Student: The target is the DUF6985 domain-containing protein from Paenibacillus, with this sequence: MNSPLLSELIDTYDFIVSNQEEIKNVILQELFEEYSGFQAKYCDDEDDEFMPDLTCVNDLKPLISLARVHILDVIKDGIAYIGFEFDCSWDEEHGFGVMLFKNEVVAMGGSDSSFLSWIANDHLNESSDSK
The starting binder is an antibody Fv, heavy variable domain (HC) and then light variable domain (LC): VH: QVQLQESGPGLVKPSETLSLTCSVSGGSVSGKFLTWIRQPPGKGLEWVGYISRSENTYYNPSLKSRITISVAPSKNHFSLELTSMTAADTAVYYCARSWVAVPSDDVYWGQGTLVTVSS VL: DIVMTQSPVSLPVTPGEPASISCNSSQSLLHSDGNNRLDWYLQKPGQSPKLMIYLASKLAFGVPDRFSGSGSGTDFTLKISRVEAEDVGVYYCMQSLQLPHTFGPGTRVDIK

Here is the predicted structure of the unmutated complex.
């Protein structure tokens, strides 16, 4: 079965709308915790204008801009996995993406982390030996 | 990129317990897959086990009764204990972190630490 | 356990020439999501392994496009279109379809 039920789509939409501030905070907080790793990956200079050193989570806001929200066809407990795709200052070509299940960050990386269903399926199965 | 560093004793006596710690910087251990791999000198790689993002443990059956993998999120560390060490356990031990169990372009390994089992 | 094999054991290469490494598994690595759970790692001398290719054909971050992966089921290939000196080391395939994850025995690539 490749299509979610209408009720699952409605429940997913209702979750996003009802929890959008928590979701935003979770994304920014996780990116803040991972930021120095992203800096080291993308930049040679810690004071690079595209990835400046940060003092707080809010310093991330000018660096990313939400571009698309993906509702995946992978369902857990009646709710679809959700991808958030951003334009970002450090990689205009590949962007920035986050996969979530409810308010749990599943994966973070380039923009395709926000829409590749195998990422969601891996989370759903919890191990490499699931089928 | 996220950086991982293994630490622990380089020498362990036969029958004793190995304890290794992996320190993570540039990222978090929370909500991640945290893996141990080893490589006997001059030989190939062996997956030892991992602790999943939900803290479930999965161990190589060849070592299962001797392995404990744990995570200390407050220290941003995770650990391997391997009991009843023998000469066959002499290897370079690597830690690794990834967002997903399989396969990911965001998997990073530590530099490795040699553990020698000798009397 | 899924047994992984690789050929050749050792591959001497001339810089600028192509190279090809084979990996075989004892059972199909095709997952129900349509992806083959096969990864390639390069271990350069004195270094830890680094991921080069995942899901049989996807290049990891920062890997040059002279590298490519192909194959399905039980037969997989890593190719380098033009070998450079920095490509020397031991190449390992790994299956991530089921636990325990298992590695091939390695293919050593050296400059002749």
């Amino acid at each position: 079965m490749n299509s979610p039920l209408l009720s699952e789509l409605i429940d997913t939409y209702d979750f996003i709308v009802s929890n959008q501030e928590e979701i935003k905070n979770v994304i920014l907080q996780e990116l803040f915790e991972e930021y120095s790793g992203f800096q080291a990956k993308y930049c040679d200079d810690e004071d690079d204008e595209f990835m400046p050193d940060l003092t707080c989570v809010n310093d991330l806001k000018p660096l990313i801009s939400l571009a698309r929200v993906h509702i995946l066809d992978v369902i857990k407990d009646g709710i679809a996995y959700i991808g958030f795709e951003f334009d970002c200052s450090w990689d205009e070509e590949h962007g920035f993406g986050v996969m979530l299940f409810k308010n749990e960050v599943v994966a973070m990386g380039g923009s395709d982390s926000s829409f590749l269903s195998w990422i969601a399926n891996d989370h759903l199965n919890e191990s490499s030996d699931s089928k | 990129q996220v950086q991982l560093q293994e630490s622990g004793p380089g020498l362990v006596k036969p029958s004793e317990t190995l304890s290794l710690t992996c320190s993570v910087s540039g990222g978090s251990v929370s909500g991640k897959f945290l893996t141990w791999i080893r490589q006997p000198p001059g030989k190939g790689l062996e997956w030892v086990g991992y602790i999943s993002r939900s803290e479930n443990t999965y161990y190589n059956p060849s070592l299962k009764s001797r392995i404990t993998i744990s995570v200390a999120p407050s220290k941003n560390h995770f650990s391997l204990e391997l009991t009843s060490m023998t000469a066959a356990d002499t290897a370079v031990y690597y830690c690794a972190r990834s967002w997903v169990a399989v396969p990911s372009d965001d998997v990073y390994w530590g530099q490795g630490t040699l553990v020698t089992v000798s009397s | 356990d899924i047994v992984m094999t690789q050929s050749p054991v050792s591959l001497p290469v001339t810089p600028g020439e192509p190279a090809s490494i084979s990996c075989n598994s004892s059972q199909s690595l095709l997952h129900s999501d349509g992806n083959n759970r096969l990864d390639w790692y390069l271990q350069k001398p004195g270094q830890s392994p680094k991921l080069m290719i995942y899901l049989a054909s996807k290049l990891a971050f920062g890997v040059p496009d002279r590298f490519s992966g192909s194959g399905s089921g039980t037969d997989f290939t890593l190719k380098i279109s033009r070998v450079e000196a920095e490509d020397v080391g031991v190449y390992y395939c790994m299956q991530s379809l089921q636990l325990p994850h298992t590695f091939g025995p390695g293919t050593r690539v050296d400059i002749k």
Where does the antibody sit?

Tutor: Residues are counted straight along each chain as shown. HC Lys32 and HC Arg97 form salt bridges with the target's helical acids, Lys32 with Glu30 and Glu34, Arg97 with Glu34. HC Trp99 lies over those two glutamates and the strand from Val105 to Met108. HC Val100 meets target Trp118 and Asp122, LC Leu55 also meets Trp118, and LC Phe61 covers Lys41 and Tyr42. Every structure and every binding effect we discuss is a computational estimate, and only experiments could confirm it.

Student: The first candidate is HC Y58K, in CDR-H2. What does Tyr58 do beforehand?

Tutor: It has no steady contact with the target. The mutation is predicted to diminish binding strongly, and the model can't place the variant's interface with confidence. The contacts don't explain so large a loss. All we can say is that a charged, flexible chain has replaced an aromatic one.

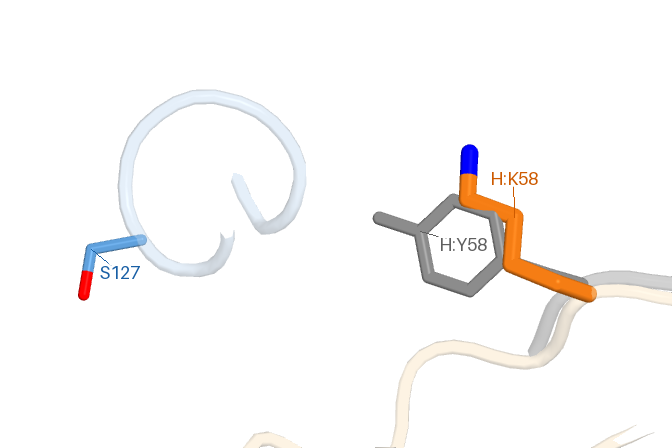
HC Y58K near target Ser127, with the old side chain in gray, the new one in orange and the target in blue. The close-ups each come from a single predicted structure, whose polar contacts are dashed; the text goes by what most predictions agree on, which may be fewer bonds.

Student: Next is LC L99K, in CDR-L3. Does Leu99 reach the target?

Tutor: Only just: it grazes target Ser127. Predicted binding is weaker with lysine, and no reliable placement emerges for the new side chain. Trading a greasy residue for a charged one may be the problem, though such a slight contact is thin evidence.

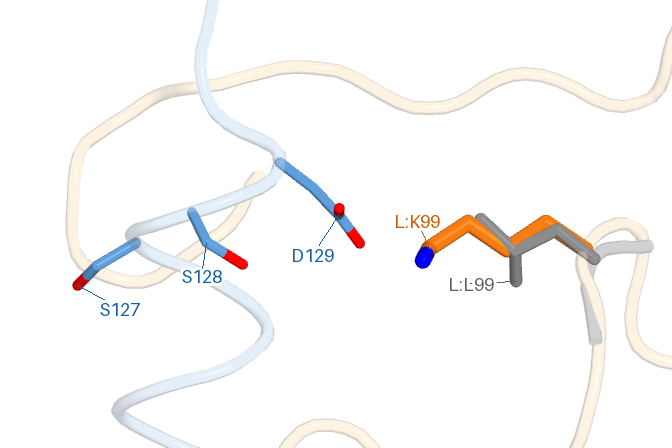
LC L99K beside target Ser127, Ser128 and Asp129.

Student: Now two CDR-H2 mutations together, HC R53I and HC Y58W. What is at stake?

Tutor: Arg53 rests against target His123, while Tyr58 still has no steady partner. The modelled interface deteriorates, and neither new residue gets a dependable position. Isoleucine lacks arginine's positive charge and length, which may matter beside acidic residues such as Glu126. But the two mutations came together, so neither can be blamed alone.

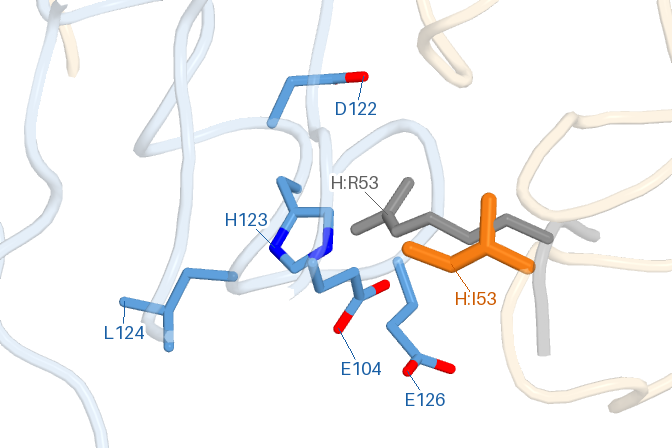
HC R53I, one of the paired mutations, with target Glu104, Asp122, His123, Leu124 and Glu126.

Student: Another pair: HC V100P in CDR-H3 and LC L99I in CDR-L3. What do the old residues touch?

Tutor: Val100 sits against target Trp118 and Asp122, and Leu99 brushes Ser127. Together the changes are predicted to diminish binding by a large margin, with no trustworthy pose to inspect. Proline restricts the backbone, so it may disturb the loop's shape. That remains a suspicion, because the pair isn't separated.

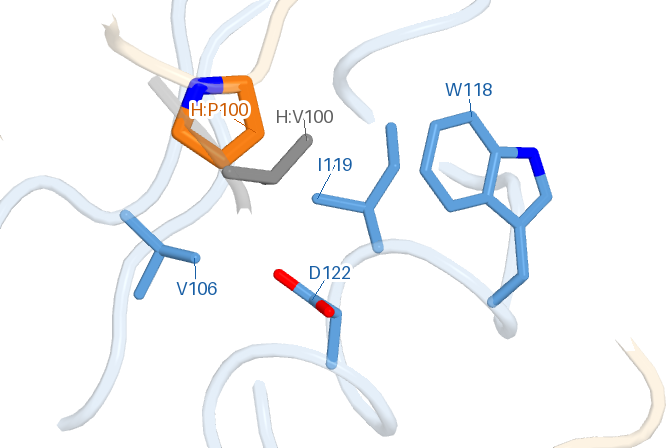
HC V100P, one of the paired mutations, with target Val106, Trp118, Ile119 and Asp122.

Student: What about LC S96Y, also in CDR-L3?

Tutor: Ser96 makes no steady contact with the target. Even so, predicted binding is much weaker, and the model loses confidence in how the antibody docks. No contact accounts for this. Tyrosine is far bulkier than serine, so crowding within the antibody is possible, but it is only a guess.

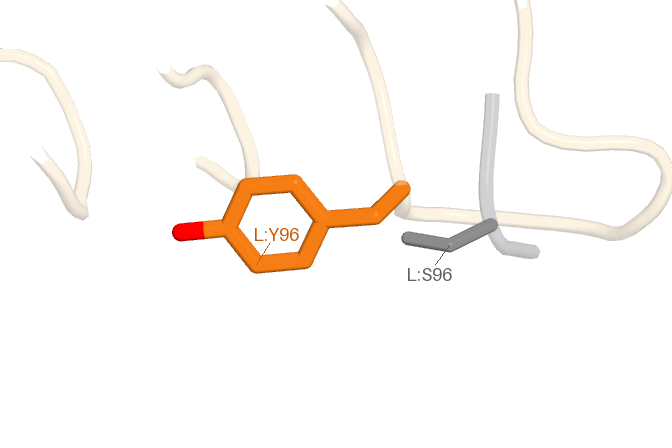
LC S96Y, with no target residue close enough to be drawn.

Student: So the starting design is still the best design so far. The next candidate changes two neighbours in CDR-H3, HC W99Y and HC V100L. What do they replace?

Tutor: Trp99 covers target Glu30, Glu34 and Val105 through Met108, and Val100 meets Trp118 and Asp122. The modelled interface improves, so both mutations are carried forward. Tyr99 now hydrogen-bonds to Glu30 and keeps contact with Glu30, Ala107 and Met108, a smaller patch than tryptophan had. Leu100 keeps Val100's partners and adds Ile119. A polar ring near an acid and a larger greasy chain near Trp118 both make sense, but the gain belongs to the pair.

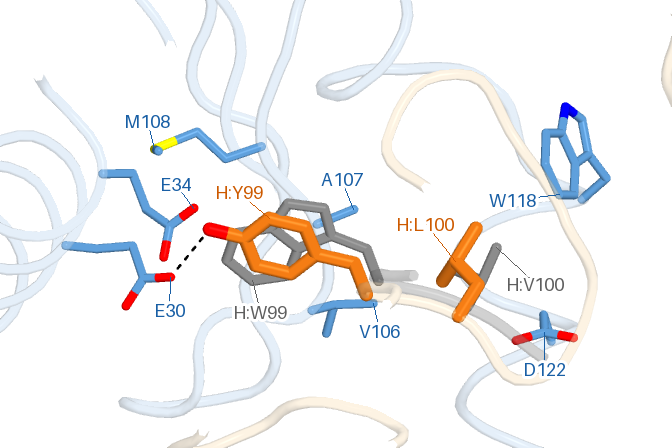
HC W99Y and V100L with target Glu30, Glu34, Val106, Ala107, Met108, Trp118 and Asp122.

Student: From that design, the candidate is HC S104G, further along CDR-H3. Does Ser104 contribute anything?

Tutor: It leans on target Trp118. Predicted binding is stronger with glycine, and the mutation is kept. Oddly, the contact shrinks: Gly104 merely skims Trp118. So the contacts don't explain the gain. Glycine gives a backbone more freedom, which might help the loop settle, but nothing here shows that directly.

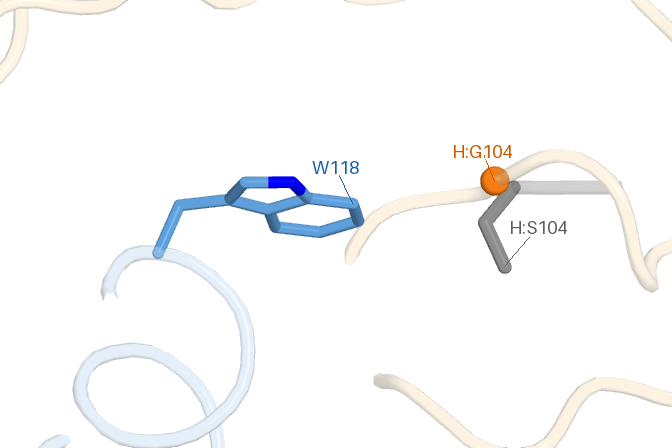
HC S104G beside target Trp118.

Student: Then HC R97L, in the same loop. What is Arg97's role?

Tutor: It forms a salt bridge with target Glu34. The mutation is predicted to diminish binding severely, and the variant has no convincing placement. The likely reason is simple: leucine has no charge, so it can't pair with the glutamate.

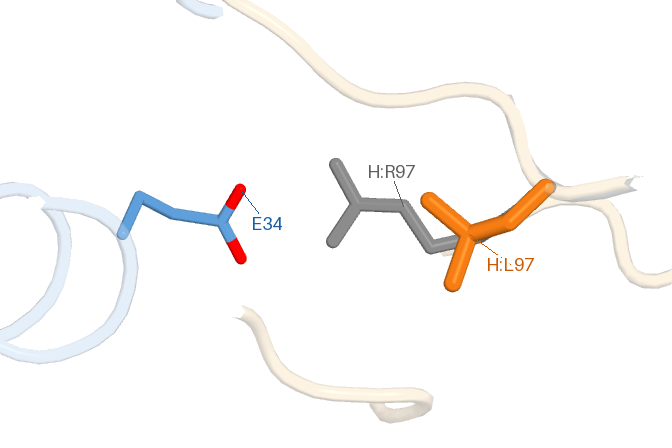
HC R97L laid onto the earlier design's pose, with target Glu34.

Student: Next come HC S28I, in CDR-H1, and HC Y99V, in CDR-H3. What do they put at risk?

Tutor: Ser28 hydrogen-bonds to Glu34 through its backbone, and Tyr99 has its hydrogen bond to Glu30 plus its contacts with Ala107 and Met108. Predicted binding falls sharply, again without a confident arrangement at the interface. Valine's side chain can't hydrogen-bond to Glu30 and has no ring, which probably hurts. How much S28I adds is unknown.

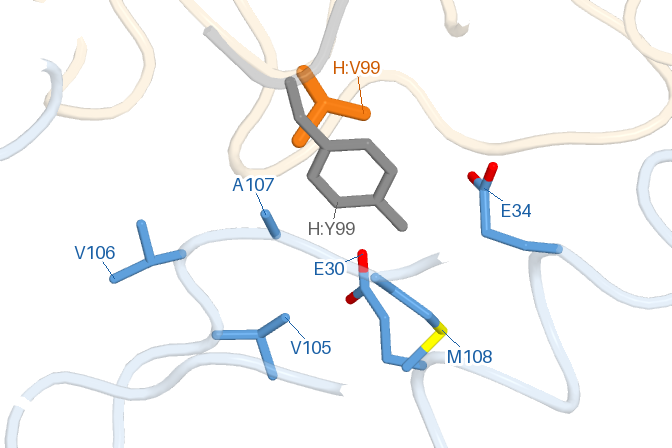
HC Y99V, one of the paired mutations, with target Glu30, Glu34, Val105, Val106, Ala107 and Met108.

Student: Now position 100 by itself: HC L100S. Leucine's partners are Trp118, Ile119 and Asp122, right?

Tutor: Yes. With serine, the modelled interface deteriorates badly. Ser100 keeps only Asp122. There are gains elsewhere, with HC Gln1 resting on target Ala40 and the backbone of HC Asp105 hydrogen-bonding to Lys41, but they don't make up for it. Serine is small and polar, so it probably can't replace leucine's greasy contact with Trp118 and Ile119.

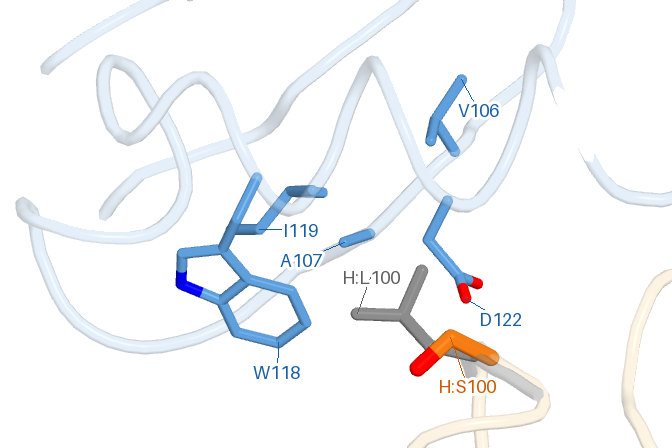
HC L100S with target Val106, Ala107, Trp118, Ile119 and Asp122.

Student: And the opposite direction, HC L100F, which puts in something larger?

Tutor: Here Leu100 has the same three partners as before. Phenylalanine is predicted to diminish binding strongly too. Yet Phe100 keeps all three and adds Ala107, so counting its contacts would mislead you. Nearby, Tyr99 no longer rests on Glu30, though its hydrogen bond remains, and Gln1's backbone hydrogen bond moves from Gly37 to Ser36. The bulkier ring may be pushing its surroundings out of place.

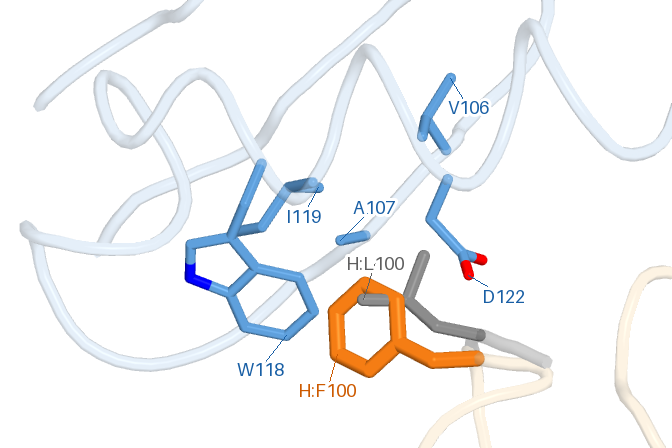
HC L100F with target Val106, Ala107, Trp118, Ile119 and Asp122.

Student: So Leu100 stays. The next candidate is on the light chain: LC R37K, in CDR-L1. What does Arg37 touch?

Tutor: It makes only a passing contact with target Trp118. The modelled interface improves, and the mutation joins the best design so far. Lys37 makes the same faint contact, while LC Tyr54 loses its own contact with Trp118. The positive charge is preserved, but the contacts offer no reason for the improvement.

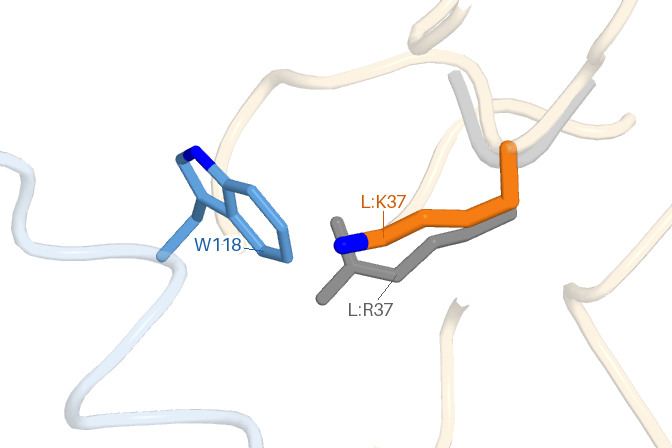
LC R37K beside target Trp118.

Student: Staying on the light chain, consider LC F61I in CDR-L2. What does Phe61 hold?

Tutor: It covers target Lys41 and Tyr42. Predicted binding is far weaker with isoleucine, which keeps Lys41 but loses Tyr42. Isoleucine is greasy too, so what seems to be missing is the size and aromatic face of the ring.

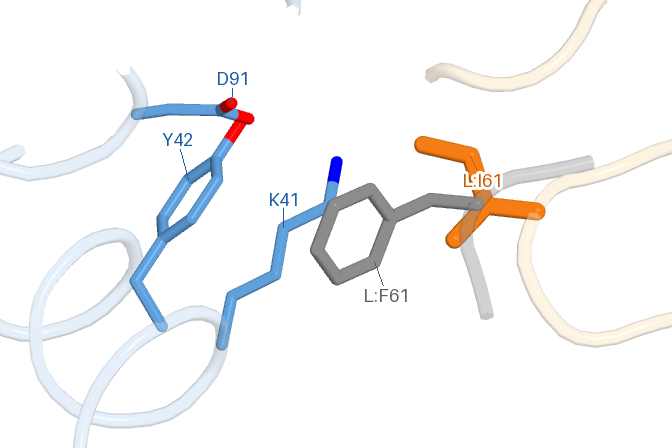
LC F61I with target Lys41, Tyr42 and Asp91.

Student: Next, HC G27Y in CDR-H1 comes together with LC K37L in CDR-L1. What do those residues do now?

Tutor: Gly27 lightly touches target Glu33 and Glu34, and Lys37 has its faint contact with Trp118. The pair is predicted to diminish binding greatly, and the model finds no secure pose. Tyrosine adds bulk where glycine had no side chain, and leucine removes a positive charge. Either could be responsible, and this candidate can't tell us which.

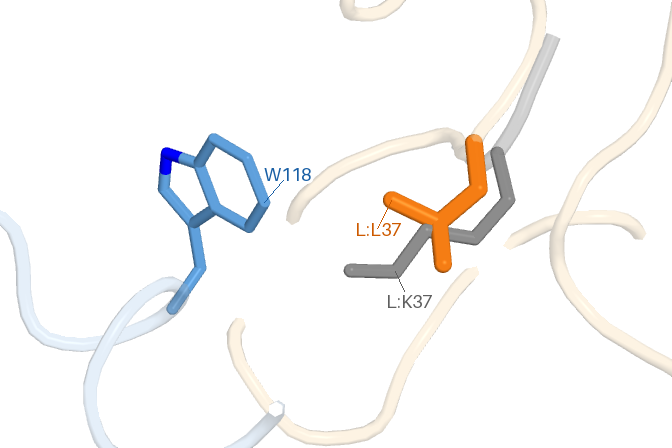
LC K37L, one of the paired mutations, laid onto the earlier design's pose with target Trp118.

Student: Then HC S54D, in CDR-H2. Ser54 faces an acid, doesn't it?

Tutor: It does, and it hydrogen-bonds to target Glu126. Predicted binding is essentially unchanged, so the best design so far keeps serine. Asp54 loses that hydrogen bond and brings a negative charge close to Glu104 and Glu126. Like charges repel, so you might expect a penalty, but the prediction shows no clear one.

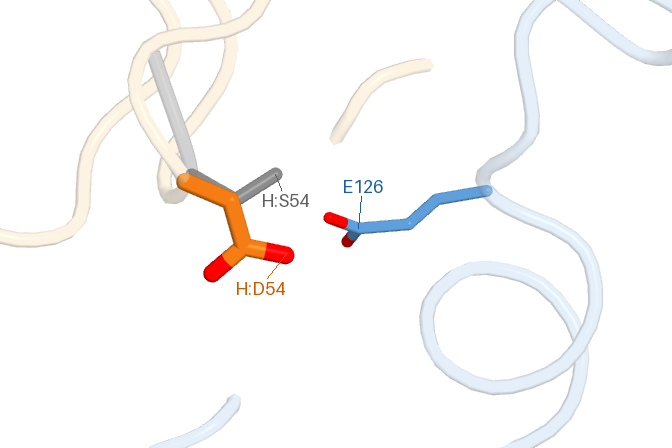
HC S54D beside target Glu126.

Student: And HC S54N at the same position, with no added charge?

Tutor: Ser54 starts with the same hydrogen bond to Glu126. This time predicted binding is weaker, although Asn54 keeps that bond and LC His31 gains one to target Asn125. The contacts don't explain the drop. Nor does size alone, since aspartate is about as large and was neutral.

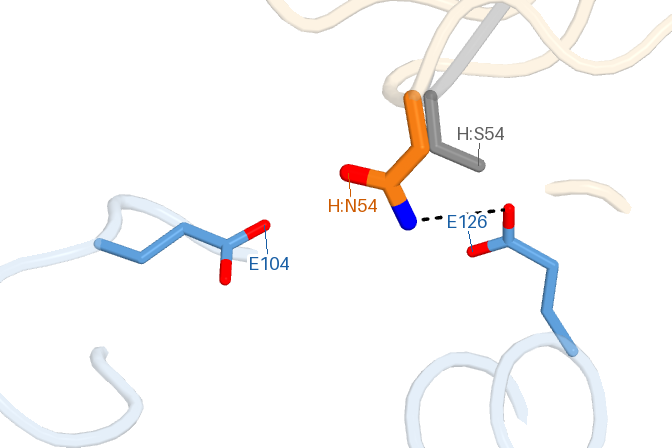
HC S54N with target Glu104 and Glu126.

Student: Which design is the overall best, then?

Tutor: The one carrying HC W99Y, V100L and S104G plus LC R37K. Its predicted binding is far stronger than the starting design's, and its interface is modelled with confidence. HC Arg53 now also forms a salt bridge with target Glu126.
Its sequence, heavy domain and then light, is: VH: QVQLQESGPGLVKPSETLSLTCSVSGGSVSGKFLTWIRQPPGKGLEWVGYISRSENTYYNPSLKSRITISVAPSKNHFSLELTSMTAADTAVYYCARSYLAVPGDDVYWGQGTLVTVSS VL: DIVMTQSPVSLPVTPGEPASISCNSSQSLLHSDGNNKLDWYLQKPGQSPKLMIYLASKLAFGVPDRFSGSGSGTDFTLKISRVEAEDVGVYYCMQSLQLPHTFGPGTRVDIK

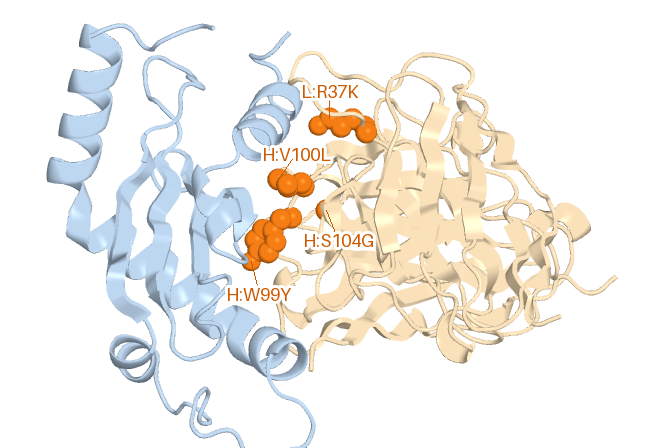
The whole final complex, with the target in pale blue, the binder in pale orange and the side chains changed from the start as orange spheres.

Student: What does this target want from a binder?

Tutor: The predictions favor positive charge facing the acidic helix. HC Arg97 pairs with Glu34, and losing it costs a great deal. HC Lys32 makes similar salt bridges, though it was never varied.

At HC 99, they favor a residue that can both lie on the strand and hydrogen-bond to Glu30. Tyrosine does this, but its support comes only from paired mutations. At HC 100, they favor a mid-sized greasy side chain against Trp118 and Ile119: leucine holds up, while serine and phenylalanine each fail clearly in the predictions. At LC 61, they favor an aromatic ring over Lys41 and Tyr42.

Some preferences lack an explanation. Glycine is favored over serine at HC 104, and lysine over arginine at LC 37. HC 54 accepts aspartate about as well as serine, but not asparagine.

As for what to avoid, the predictions warn against lysine at HC 58 and LC 99, and against tyrosine at LC 96, even though those positions touch the target little or not at all. They also speak against two pairs, HC V100P with LC L99I and HC G27Y with LC K37L, without showing which member does the harm. So check more than the contacts: a residue can matter without touching the target, and an extra contact, as with Phe100, doesn't guarantee stronger predicted binding.